# Tuning a nanobody against a bacterial Fis-like protein

The nanobody covers a patch of a putative Fis-like DNA-binding protein from bacteria, made up of helices and a connecting loop. The helices offer hydrophobic side chains bordered by glutamates, while the loop presents histidine, proline and exposed backbone. All structures and binding effects here are model predictions, and experiments might show otherwise.

Target sequence: MDTIELEPVKTNYNPNPAMSDPIQNQTLRECVHRALQNYFAQLEGHPPANVYEMVLAEIEVPLLQVVLKYTKGNQSKAAILLGLSRGTLRKKIKLYNIDQY

Starting nanobody: EVQLVESGGGLVQAGESLRLSCAASGSIFGINEMGWYRQPPGKQREGVAAISSDGTIYYAESVKGRFAISKANAKNTVYLQMNSLRPEDTAVYYCKVVQSLKFYWGQGTQVTVSS

A model of the two together, with the target as the first chain:
């Protein structure tokens, strides 16, 4: 199983060719930033709307899915791992339609 | 992925009305916005109207008071009622959906307004 290693992203043009291995220019921060740049570039004069909640959902859904899988559906343990109250977690699960029992 | 089916375009005379519809299907959960863009002959595509998932509505200044957007949530269908049409409204009208920070487009429907 390949291990994903996070490295600081070099933002300069490449002064170190030997260090140009393409493993880690894909931090979560960079992925979100690039996706938003693309979103704003496609607006074509249309005003953006609900950007905060749209981006928050894109992060929260996979976060909840992975943590709930890790805890085998145990919402009490998942809430602890997430640093959320059980009520808040249940509300988000319903909001995003995660694990429809 | 989201799939879009548009209808309602056509040829009309100035002052008349048309209603466009666009039905979204497939992976429709989490759609943030549905709406309409248009591309007039020889011009860049421009936003016309949109409705966000929270019910917020946008209109371009050129269509305010004449066009009305609405959504039938049970059908995931957005409508554009176009009243008092002018020759300047002639364009290909595209349904647009925003989901997961991406724009998804319909194939477009021609609206032609003759004087």
């Amino acid at each position: 199983m390949d291990t994903i290693e996070l490295e600081p992203v070099k933002t300069n043009y490449n002064p170190n060719p030997a260090m140009s291995d393409p493993i880690q220019n894909q931090t979560l921060r960079e992925c979100v930033h690039r996706a938003l740049q693309n979103y704003f570039a496609q607006l074509e004069g249309h005003p953006p709307a609900n950007v905060y909640e749209m981006v928050l959902a894109e992060i929260e859904v996979p976060l909840l899915q992975v943590v709930l899988k890790y805890t085998k559906g145990n919402q009490s343990k998942a809430a602890i791992l997430l640093g959320l109250s059980r009520g808040t977690l249940r509300k988000k699960i319903k909001l995003y339609n995660i694990d429809q029992y | 992925e989201v799939q879009l089916v548009e209808s309602g375009g056509g040829l009309v005379q100035a002052g008349e009305s048309l209603r466009l519809s666009c039905a979204a299907s497939g992976s429709i959960f989490g759609i943030n916005e549905m709406g309409w863009y248009r591309q007039p002959p020889g011009k860049q595509r421009e936003g016309v109207a949109a409705i966000s998932s929270d019910g917020t509505i946008y209109y371009a200044e050129s269509v305010k008071g004449r066009f009305a957007i609405s959504k039938a949530n049970a059908k995931n269908t957005v409508y554009l009622q176009m009243n008092s049409l002018r020759p300047e409204d002639t364009a290909v009208y595209y349904c647009k959906v925003v989901q997961s920070l991406k724009f998804y487009w319909g194939q477009g429907t021609q609206v032609t307004v003759s004087s």

Numbering runs sequentially along each chain, without an antibody scheme. Each trial makes substitutions in the current lead, the best nanobody so far, and is compared with it. CDR1, CDR2 and CDR3 are the nanobody's variable loops.

1. Y58K replaces a CDR2 tyrosine that rests against H46 and P47 in the target's loop. The substitution is predicted to impair binding, so the starting design remains the current lead. The variant cannot be placed reliably on the target, but a flexible, charged lysine is plausibly a poor replacement for a ring lying against other rings.

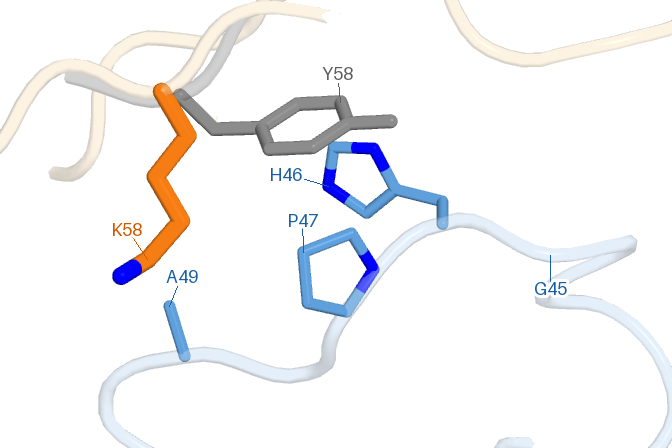
Y58K, overlaid on the earlier design's pose, with the old side chain in gray, the new one in orange and target G45, H46, P47 and A49 in blue. Dashes in these pictures mark polar contacts in a single prediction; a bond that most other predictions lack is treated as absent in the text.

2. S53T+S100N alters a CDR2 serine that grazes target N50 and a CDR3 serine that hydrogen-bonds to target E58. The pair is expected to hurt and is dropped. No dependable binding arrangement emerges. The longer asparagine may fit poorly beside the glutamate, although either substitution could be responsible.

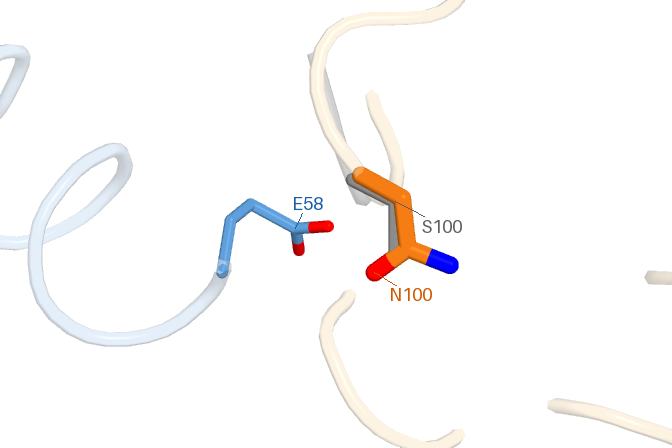
S100N beside target E58.

3. F29S removes a CDR1 ring that lies against target Y96 and N97. Predicted binding is essentially unchanged, and the current lead keeps its phenylalanine. Serine makes no lasting contact, which suggests that the ring contributes little where it sits in this design.

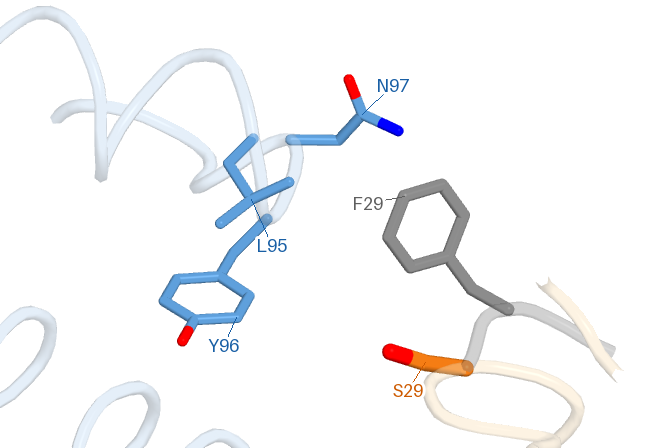
F29S near target L95, Y96 and N97.

4. N32Q+S100D changes two hydrogen-bonding residues. In CDR1, N32 bonds to the backbone of target A49 and touches target M54, while S100 bonds to target E58. By the model, this variant is less likely to bind, and it is set aside. Its placement is uncertain. Aspartate could repel the target's glutamate, and glutamine could be too long for the backbone bond, but the trial cannot separate these effects.

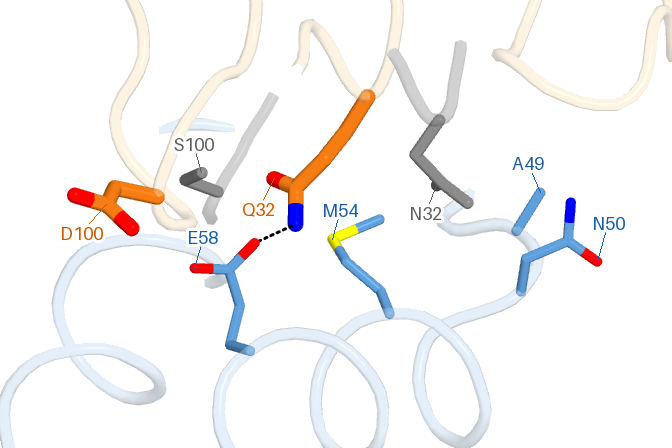
N32Q+S100D with target A49, N50, M54 and E58.

5. L101H replaces the CDR3 leucine nestled among target L36, Y39, M54 and V55. It is predicted to destabilize the complex, so leucine stays. The model settles on no clear pose. A likely reason is that burying histidine's polar nitrogens in a hydrophobic pocket strips away their water without supplying good replacement partners.

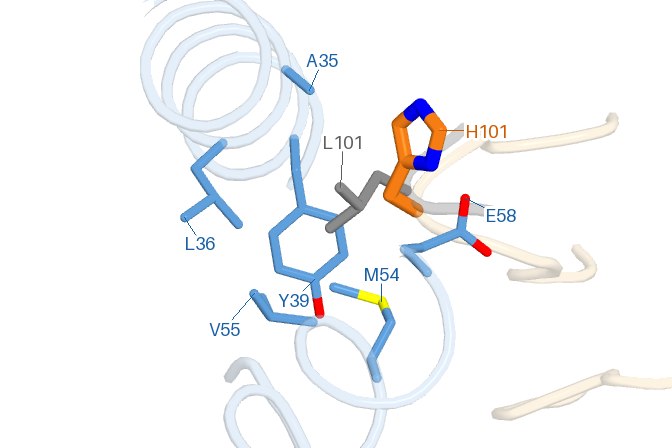
L101H among target A35, L36, Y39, M54, V55 and E58.

6. G30R puts a long, positive side chain on a CDR1 position with no persistent target contact. The result is a predicted gain, and the variant becomes the current lead. Arginine forms a salt bridge with target E53 and leans on target Y96, while the nanobody's neighboring F29 now meets target A57 and E58. The benefit probably combines charge pairing with better seating of CDR1.

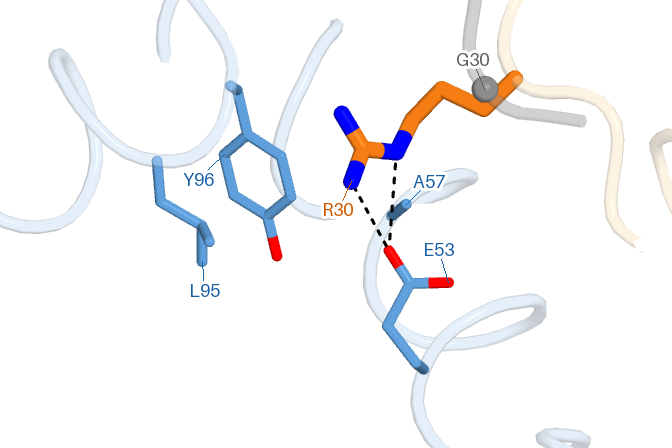
G30R with target E53, A57, L95 and Y96.

7. Y58W+F103H exchanges two aromatic residues. Y58 has no stable target contact in the current lead, while F103 in CDR3 lies against target Y39, Q42 and L43. Together they are predicted to improve binding, and both are carried forward. Tryptophan reaches target H46 and P47. Histidine keeps the phenylalanine's contacts and adds a hydrogen bond to the backbone of target Y39, and the nanobody's W105 now touches target E44. The broader ring, the new bond or both may account for the gain.

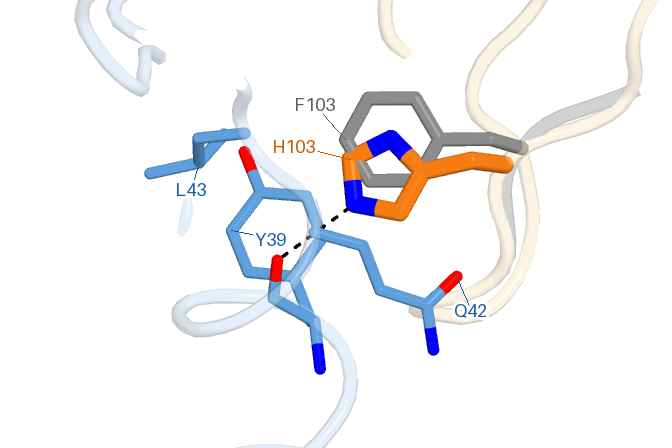
F103H against target Y39, Q42 and L43.

8. S52F enlarges a CDR2 serine that only brushes target A49 and N50. This is predicted to stabilize the complex and joins the current lead. Phenylalanine covers target P47 and A49, and the nanobody framework gains hydrogen bonds to target H46 through Y37 and the backbone of W36. The ring seems to fill spare room, helping the target's loop settle against the nanobody.

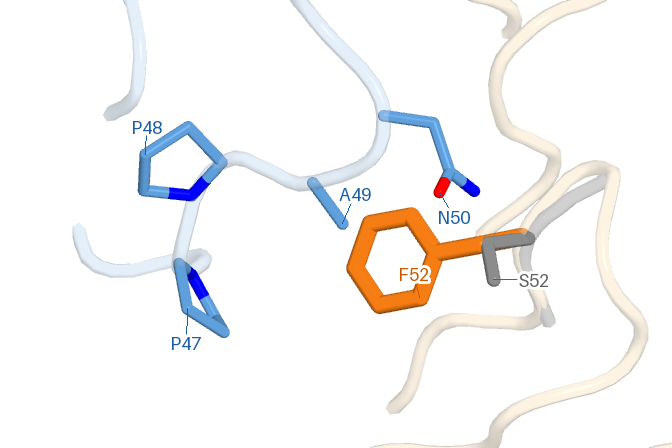
S52F beside target P47, P48, A49 and N50.

9. E33Q neutralizes a CDR1 glutamate that hydrogen-bonds to target H46. The model sees no appreciable difference, and E33 is retained. Glutamine preserves the bond, and the backbone of the nanobody's A49 also bonds to that histidine. Hydrogen bonding here apparently does not require a negative charge.

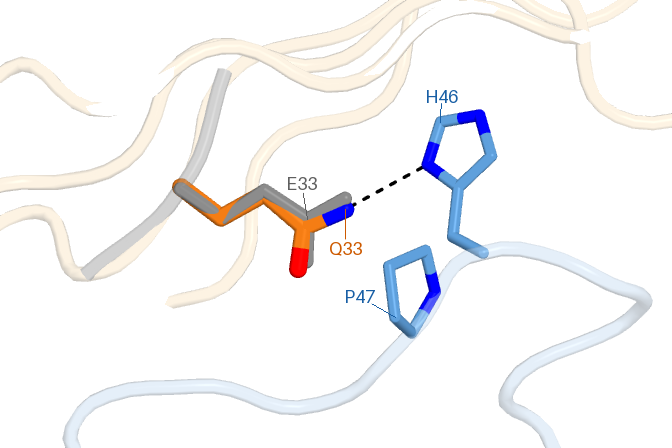
E33Q with target H46 and P47.

10. F29K returns to the CDR1 phenylalanine, which now rests on target A57, E58 and V61. A large predicted loss follows, leaving the current lead as it was. Lysine finds no steady partner. The nanobody also loses the bonds from N32 to target A49 and from S53 to target N50, along with the contact between V98 and target M54. The ring was dispensable in trial 3 but may have become a support in its new location, although serine and lysine could also simply be tolerated differently.

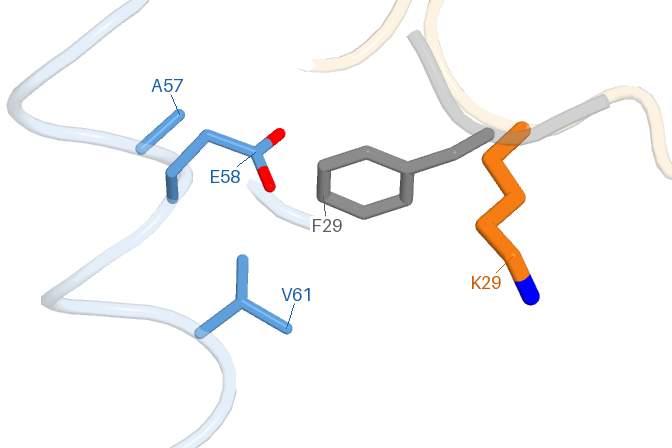
F29K near target A57, E58 and V61.

11. N32H+S100H installs rings where N32 meets target A49 and M54 and where S100 bonds to target E58. The combination is expected to hurt badly and is discarded. Both histidines maintain the original hydrogen bonds, and there is even added packing on target N50 and E58. However, the nanobody's F29 leaves target A57 and E58, and R30 loses its salt bridge to target E53. The extra bulk may dislodge CDR1, so intact local bonds can conceal damage nearby.

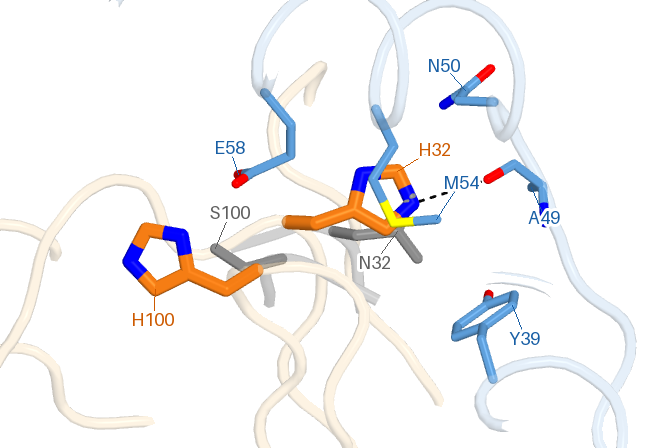
N32H+S100H with target Y39, A49, N50, M54 and E58.

12. D54S+L101E alters a CDR2 aspartate that hydrogen-bonds to target N50, along with the leucine enclosed by target A35, L36, Y39, M54 and V55. The variant is far less likely to bind, by the model, and is not kept. It has no trustworthy pose to inspect. Burying a charge in the hydrophobic pocket is the likelier cause, in line with trial 5, though D54S is not tested alone.

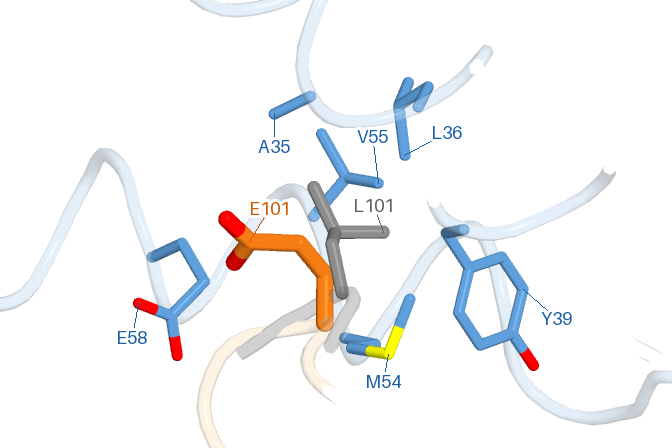
L101E among target A35, L36, Y39, M54, V55 and E58.

13. N32Y+H103M replaces two side chains that bond to the target's backbone, at A49 and Y39 respectively. The pair is predicted to impair binding severely, and neither is adopted. Tyrosine still touches target M54, and methionine still touches target Y39, Q42 and L43, but both hydrogen bonds disappear. The nanobody's F29 also slips off target A57 and E58, and W36 loses its bond to target H46. Packing alone seems insufficient at one or both positions.

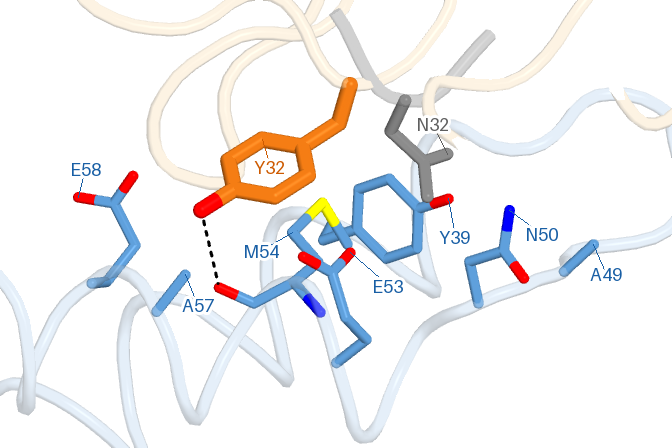
N32Y with nearby target residues, including A49, N50, E53 and M54.

14. F29P+N32F changes both the ring lying on target A57, E58 and V61 and the asparagine bonded to target A49. It is predicted to destabilize the complex greatly, so the current lead stands. Proline makes no sustained contact, while phenylalanine touches target N50 and M54 without the backbone bond. As in trial 10, S53 loses its bond to target N50 and V98 parts from target M54. That recurrence hints at a supporting role for F29, though both substitutions may contribute.

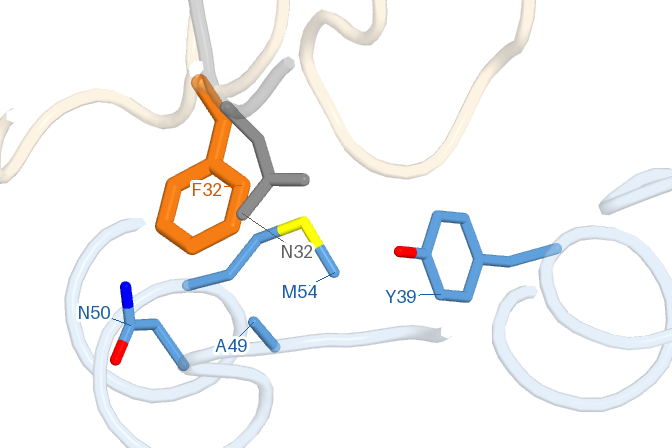
N32F with target Y39, A49, N50 and M54.

15. D54Q lengthens and neutralizes the aspartate that touches and hydrogen-bonds to target N50. It is expected neither to help nor to hurt, and aspartate stays. Glutamine only skims that target residue, suggesting that the bond is worth little, perhaps because water can readily replace it.

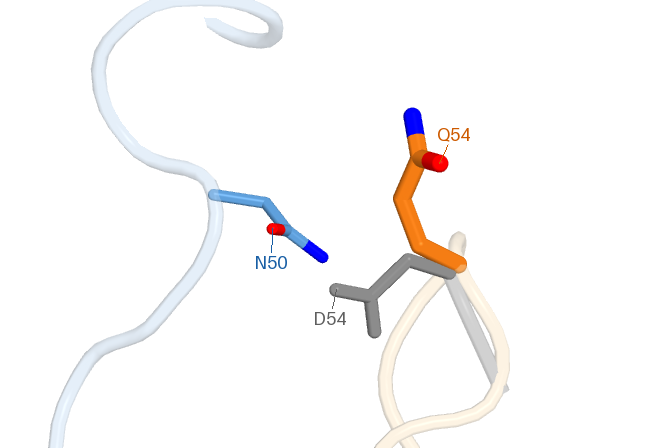
D54Q beside target N50.

16. D54N swaps the same aspartate, still bonded to target N50, for a neutral residue of similar shape. Predicted binding holds level, and the current lead is unchanged. Asparagine keeps the packing without the hydrogen bond, so neither that bond nor the charge appears essential.

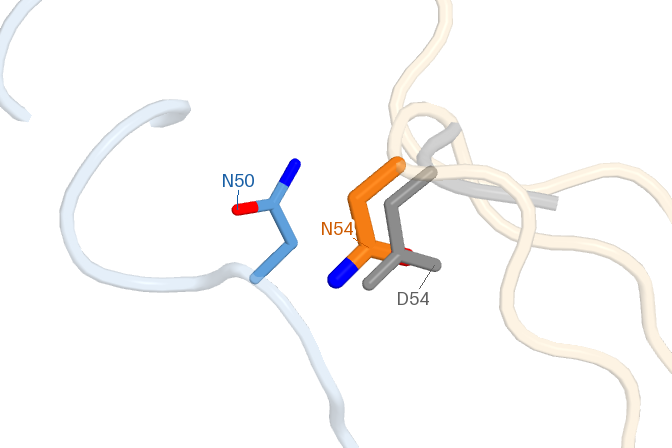
D54N beside target N50.

The best design overall comes from trial 8 and carries G30R+S52F+Y58W+F103H. It is predicted to bind far better than the starting nanobody, with moderate confidence in the modelled interface.

Final nanobody: EVQLVESGGGLVQAGESLRLSCAASGSIFRINEMGWYRQPPGKQREGVAAIFSDGTIWYAESVKGRFAISKANAKNTVYLQMNSLRPEDTAVYYCKVVQSLKHYWGQGTQVTVSS

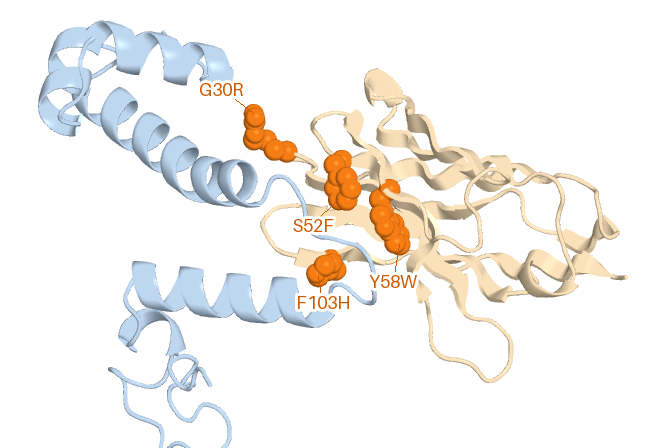
The final complex, with the target in pale blue, the nanobody in pale orange and the side chains of G30R+S52F+Y58W+F103H as orange spheres.

On the target's helices, the predictions favor a nanobody with hydrophobic L101 in the pocket around target Y39 and M54, positive R30 opposite target E53, and F29 alongside it on target A57, E58 and V61. Against the target's loop, they favor an aromatic ring at nanobody position 52. A broad W58 on that loop and a hydrogen-bonding H103 by target Y39 are favored as a pair. Compact, polar N32 and S100 look worth keeping for their bonds to target A49 and E58, though they are only ever changed in combinations. Nanobody positions 33 and 54 tolerate neutral amides. The predictions argue against polar or charged residues at nanobody position 101, lysine at 29 or 58 and, more tentatively, extra bulk at 32 and 100.